# Varying a minibinder against an Activator of Hsp90 ATPase homologue

The target is an Activator of Hsp90 ATPase homologue 1/2-like C-terminal domain-containing protein from Actinomycetes, possibly a single domain of it.

Target sequence: MTGSIEQGASRIQGSTHILHFLVRLPRPMESVWPAISTPEGLAGWFTAVDVLEPRLGGAVTLRELGSGQVTAWDVDRVAEYTVEGGGRIRFHLERDGVEGSALRFTHEFQGEQESEERWRTRFERLIEYLEGSNKPA

Starting minibinder, 88 residues: MDVFKDVEEAYEYIKEEYEKFLKENPGLDQQEALRRFYDIESVLAKEAIEEAKKSGEITSKAQEWEQNFIWLDGFLAAVREVNEELAQ

Computed backbone of the complex, before any changes:
Amino acid sequence: MTGSIEQGASRIQGSTHILHFLVRLPRPMESVWPAISTPEGLAGWFTAVDVLEPRLGGAVTLRELGSGQVTAWDVDRVAEYTVEGGGRIRFHLERDGVEGSALRFTHEFQGEQESEERWRTRFERLIEYLEGSNKPA
Amino acid sequence: MDVFKDVEEAYEYIKEEYEKFLKENPGLDQQEALRRFYDIESVLAKEAIEEAKKSGEITSKAQEWEQNFIWLDGFLAAVREVNEELAQ
């Protein structure tokens, strides 16, 4: 099975942008969780992580986006990072059938630093990352 | 719980429910409170969306996606606001 990227509604209110994506993954949420909740996982598809304290209120530095705090943390389900300059980044996992998961993604940010195209590219990398480095093309 | 019209409606409703939850479950740290409250509310949200699909209130994939995001955005905003108020 191959993952898929589906784009939800996006909004602009003044200078605030909110992007939504739904990424369907052929892996259970417990298997996906490390990819969105650990420095090693995040660095594999998204960004280098200089600091991540894996708990509510923990410090986080996402090299491509900035430094701040973990603003939601629920193992296997929710990791939310709120970082200066980069905004609020939320990964929400839920079960999708017997062997899959749905990743509901929200990025709230100021200005025009991010784009739907950049996030789509990152999610393409997430799908490849979860398939493993040795998977035949 | 019914489906919400927008994030503001979800936020206001869920904020009230979380305040009640904390009152009924004193002494939880905020991370454990989030985990337990999510366990309860996520089931109710899924049931509300499924009932709306059965009744014809939700008829498209886009509407279902929007309802899931409305709930989630409102849920986490509500929990965050209450937690900030308690820390003051």

The site lies mostly on the target's strands, where nonpolar residues such as L22 and A72 mix with charged ones such as D74, R77 and R90. The binder meets it with helices 2 and 3.

All structures and binding outcomes here come from computation, with no laboratory measurement. Each variant is made from the best design so far, the incumbent, and compared with it.

## D73->W

What happens when tryptophan replaces the binder's D73 in helix 3?

Prediction: D73->W is expected to be a far weaker binder and is dropped. The aspartate hydrogen-bonds to target H20 and T106 and forms a salt bridge with R90. The variant has no reliable pose, but a bulky, uncharged ring probably suits this polar cluster poorly.

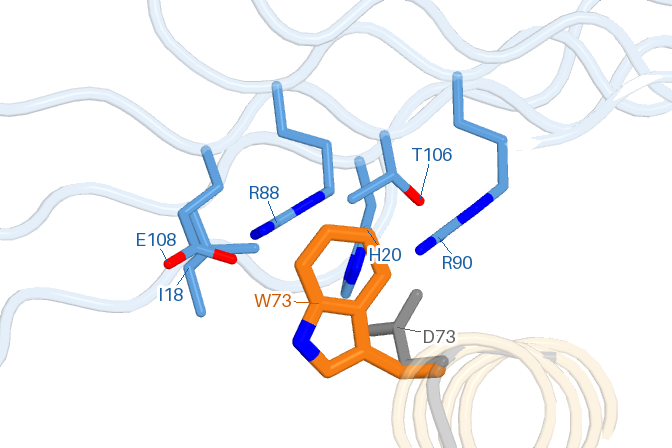
D73->W laid onto the incumbent's pose, with the old side chain gray, the new one orange and target residues, including H20, R90 and T106, blue. Dashes in these pictures mark polar contacts in a single prediction; only those that persist from model to model count as bonds in the text.

## K46->R

Does it matter which positive side chain sits at position 46 of helix 2?

Prediction: K46->R is predicted to be harmless but no better, so lysine stays. Lysine forms a salt bridge with target E94, whereas arginine makes no lasting contact. That bridge seems to contribute little.

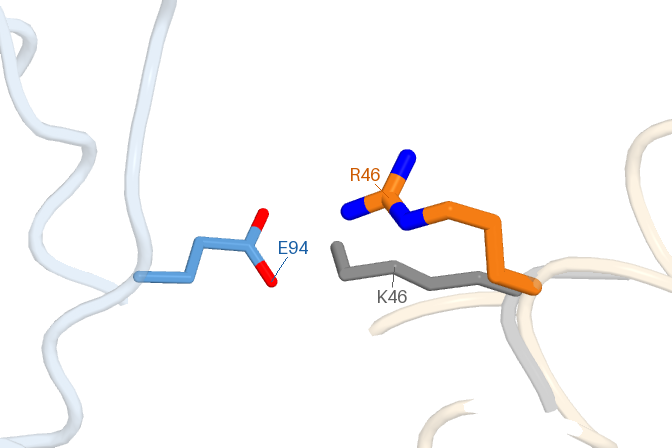
K46->R beside target E94.

## D39->Y

How does tyrosine fare in place of D39 in helix 2?

Prediction: D39->Y comes out behind in the prediction, and the incumbent stands. Aspartate pairs with the positive charge of target R77. Neutral tyrosine cannot form that salt bridge, which may be why the model cannot place the variant with confidence.

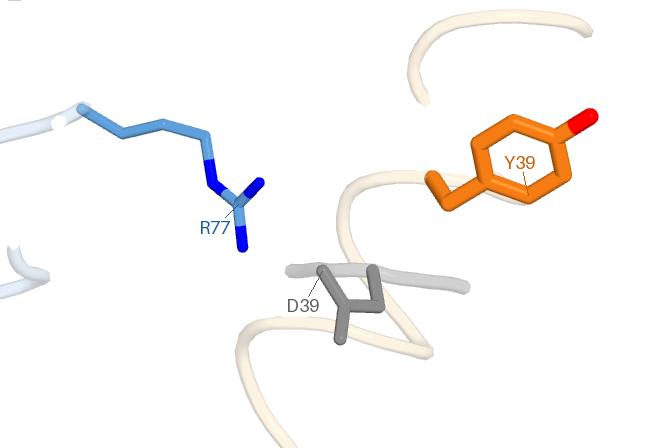
D39->Y beside target R77.

## R35->P

What does proline do at position 35 of helix 2?

Prediction: With R35->P, predicted binding is weaker, so arginine stays. It forms a salt bridge with target D74 and backbone-mediated hydrogen bonds with V75 and R77. The variant's pose is uncertain; proline lacks a polar side chain and may also distort the helix.

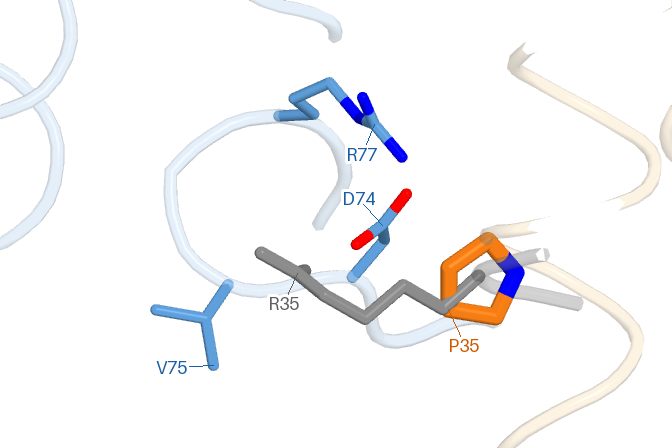
R35->P with target D74, V75 and R77.

## Q30->L

What follows when Q30, on helix 2 at the interface's edge, becomes leucine?

Prediction: Q30->L is more likely to bind, by the model, and becomes the incumbent. Glutamine only grazes target L56 and leucine has no persistent partner, so direct contacts do not explain the gain. Elsewhere, binder F69, L76 and R80 pick up contacts with target T106, A72 and T71, respectively, while binder Q31 lets go of target L56 and W73.

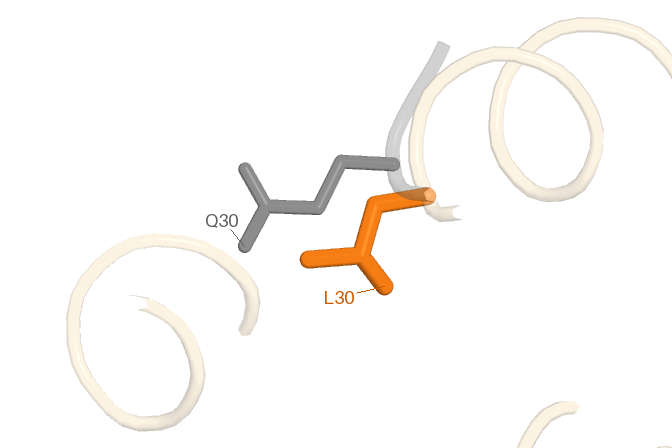
Q30->L with the old binder laid onto the new pose and no target residue near enough to draw.

## W65->Y

How does another aromatic, tyrosine, compare with W65 in helix 3?

Prediction: W65->Y is predicted to be very harmful and is discarded. Tryptophan rests against target E6, Q7, G8, H20, F21 and L22, while the variant finds no dependable pose. Perhaps a hydroxyl at the tip of a rigid ring fits this patch badly.

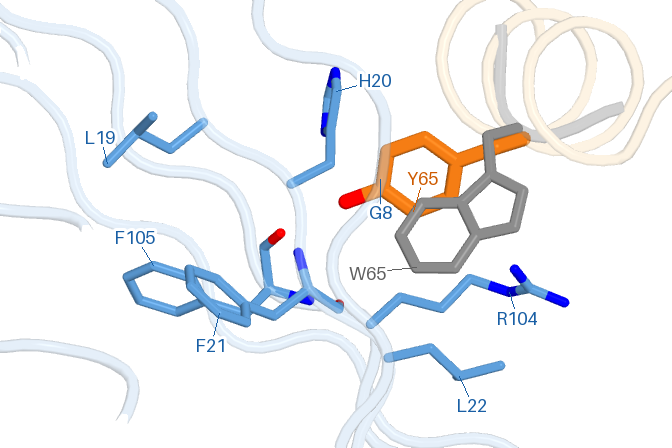
W65->Y laid onto the incumbent's pose, near target G8, H20, F21 and L22.

## W65->I

And what about branched, nonaromatic isoleucine at the same position?

Prediction: W65->I is expected to be a weaker binder, leaving the incumbent in place. Isoleucine still touches target Q7, G8 and L22 but loses E6, H20 and F21, and the pose shifts. Being nonpolar is apparently not enough here.

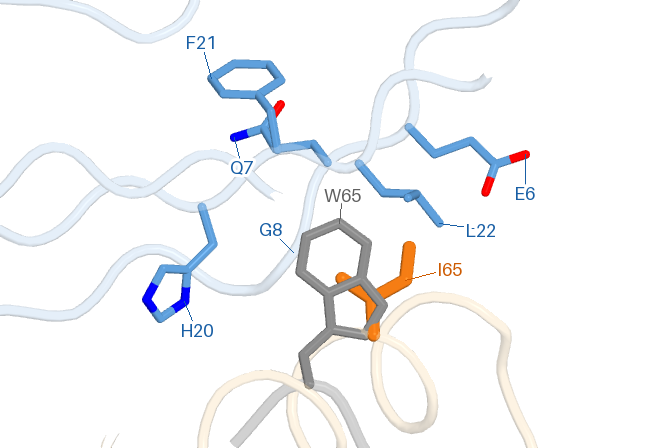
W65->I with target E6, Q7, G8, H20, F21 and L22.

## R35->Q

Back in helix 2, what if R35 becomes glutamine?

Prediction: R35->Q comes out far behind in the prediction and is dropped. No trustworthy pose emerges, and glutamine cannot reproduce arginine's salt bridge with target D74. Since glutamine suits helices, lost interactions are a likelier cause than a distorted backbone.

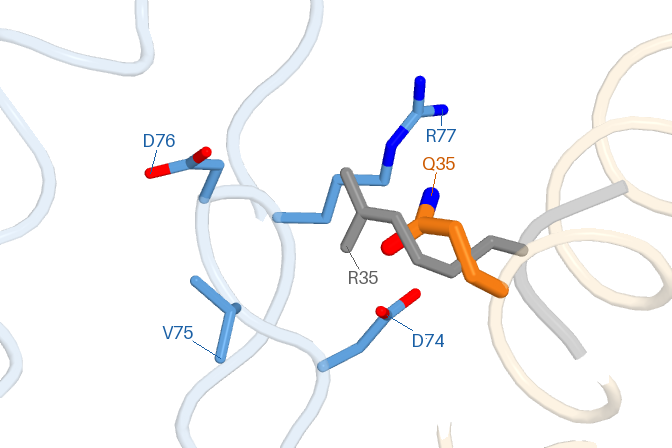
R35->Q with target D74, V75, D76 and R77.

## Y38->Q

One helical turn along, what is the effect of glutamine in place of Y38?

Prediction: Y38->Q is much less likely to bind, by the model, so tyrosine remains. It lies against target R77 and hydrogen-bonds to H92. The variant has no clear placement; flexible, polar glutamine may be a poor substitute for the ring's packing surface.

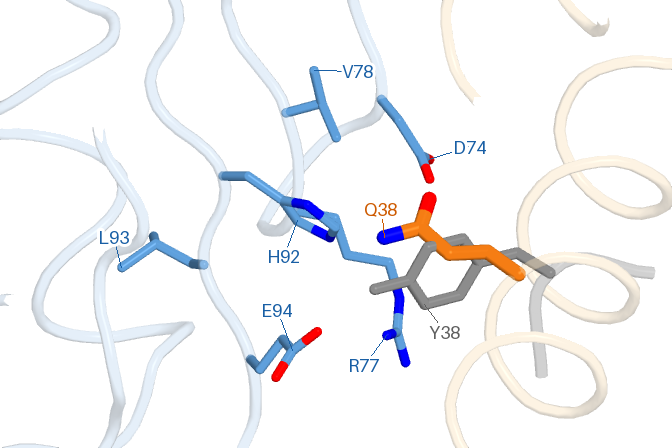
Y38->Q near target R77, V78 and H92.

## W65->F

What does phenylalanine do at position 65 of helix 3?

Prediction: Predicted binding is far stronger with W65->F, which joins Q30->L in the incumbent. Phenylalanine keeps tryptophan's contacts with target Q7, H20, F21 and L22 while giving up E6 and G8. The contacts alone do not explain the gain, though a smaller ring without tyrosine's hydroxyl may sit more comfortably.

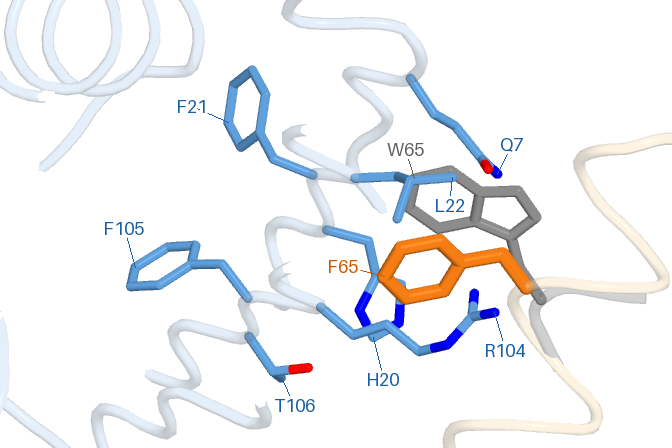
W65->F with target Q7, H20, F21 and L22.

## L76->F

Farther along helix 3, what if L76 becomes phenylalanine?

Prediction: L76->F comes out far ahead in the prediction and is carried forward. Leucine touches target A72 and R90; the ring keeps both and reaches V78 and H92, probably filling the space more fully. In helix 2, binder Q31 regains target L56 and W73 and binder L34 meets target A72, although binder R35 loses its backbone-mediated hydrogen bonds.

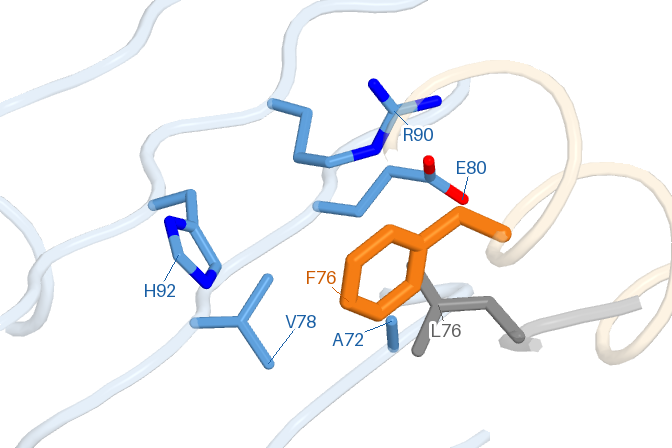
L76->F among target A72, V78, E80, R90 and H92.

## F69->W

How does a larger ring fare at position 69 of helix 3?

Prediction: F69->W is predicted to be harmful, and phenylalanine stays. Tryptophan retains target H20, R104 and F105 but loses F21. Binder E66 gains a salt bridge with target R11, yet binder K46 loses target E94 and binder F65 loses target L22. The extra bulk may disturb neighboring packing.

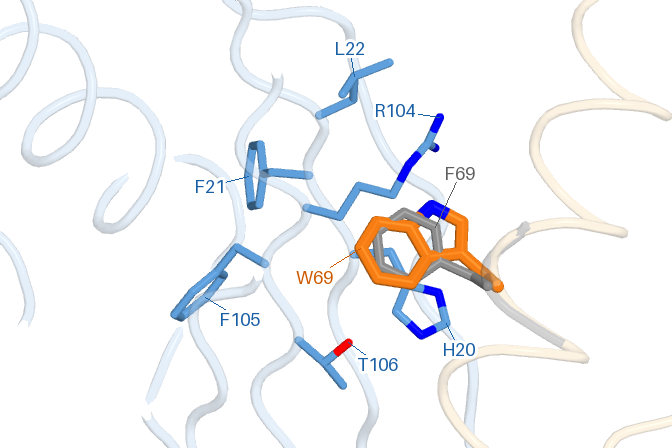
F69->W near target H20, F21, R104 and F105.

## F65->N

What happens when small, polar asparagine replaces the binder's F65?

Prediction: F65->N comes out about level in the prediction, so the incumbent keeps phenylalanine. The ring now spans target Q7 to A9 and H20 to L22. Asparagine retains only L22 but hydrogen-bonds to target R104, and binder D73 gains a salt bridge with target R11. These polar contacts may offset the lost packing.

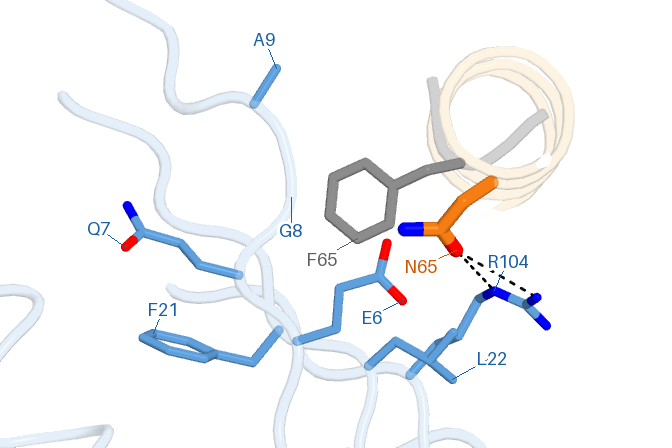
F65->N with target Q7, G8, A9, F21, L22 and R104.

## Y38->L

How does leucine compare with tyrosine at position 38 of helix 2?

Prediction: Y38->L leaves predicted binding about the same and is not adopted. Leucine still leans on target R77 but loses H92, and the bridge from binder K46 to target E94 disappears. Set beside glutamine, this suggests that nonpolar packing matters more than the hydrogen bond, although the incumbent differs between those variants.

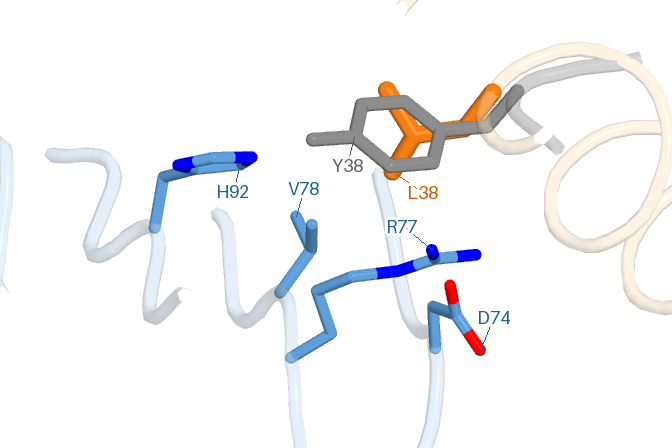
Y38->L with target D74, R77, V78 and H92.

## R35->H

What does histidine do at the binder's position 35?

Prediction: R35->H is about as likely to bind, by the model, and arginine stays. In this incumbent, arginine merely rests against target D74. Histidine does so too and hydrogen-bonds to target D74 and R77. It may preserve a fit that proline and glutamine cannot, or this incumbent may depend less on the position.

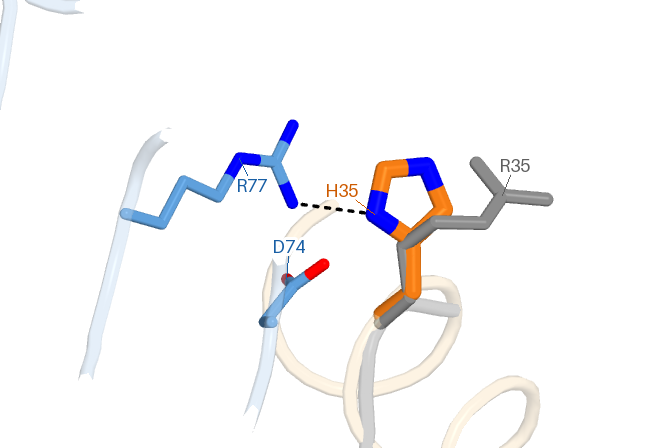
R35->H beside target D74 and R77.

## N68->W

What if N68 in helix 3 becomes tryptophan?

Prediction: N68->W is predicted to be neutral and is not carried forward. Both side chains lie against target R104, so the added bulk finds no new partner. Binder K46 again loses its bridge to target E94, at no apparent cost.

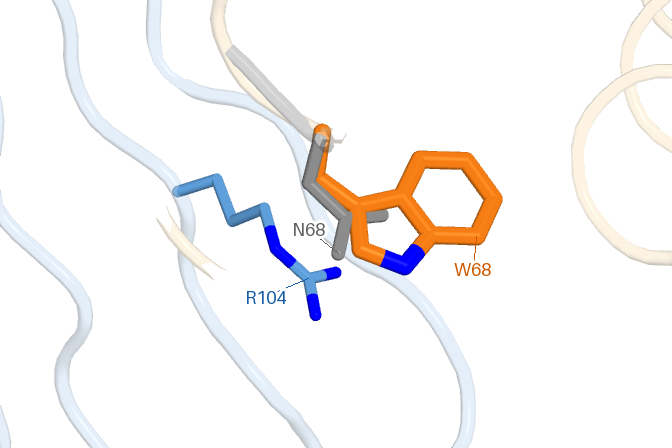
N68->W beside target R104.

## Q30->L/W65->F/L76->F

The best design overall carries Q30->L/W65->F/L76->F. Its interface is modelled with confidence, and it is expected to be a far stronger binder than the start.

Final sequence: MDVFKDVEEAYEYIKEEYEKFLKENPGLDLQEALRRFYDIESVLAKEAIEEAKKSGEITSKAQEFEQNFIWLDGFFAAVREVNEELAQ

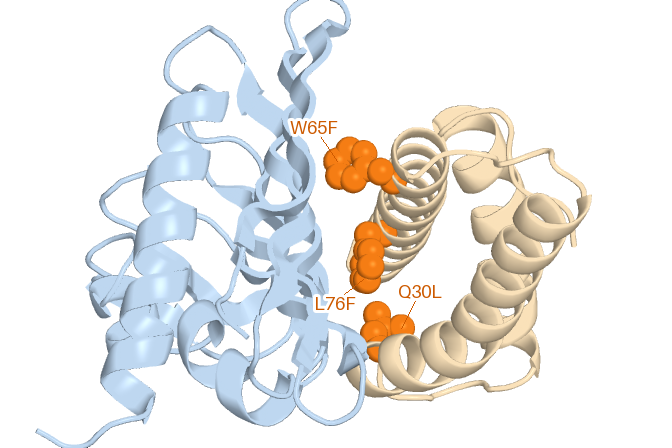
The final complex, with the target pale blue, the binder pale orange and the side chains changed by Q30->L/W65->F/L76->F as orange spheres.

## What this target wants

The predictions favor phenylalanines along the binder's helix 3: F65 against target H20 to L22, F69 against target H20, F21 and R104, and F76 against target A72, V78, R90 and H92. Among these rings they favor keeping binder D73, facing target H20, R90 and T106. Asparagine is a comparable alternative at position 65 in the final design.

On helix 2, they favor aspartate at 39 and tyrosine or leucine at 38, both facing target R77, and arginine or histidine at 35 beside target D74. Leucine at 30 is preferred for unclear reasons, while arginine at 46 and, on helix 3, tryptophan at 68 make little difference.

The predictions argue against tryptophan at 69 or 73, against tyrosine, isoleucine or tryptophan at 65, and against tyrosine at 39, glutamine at 35 or 38, and proline at 35. Local fit appears to count for more than side-chain size.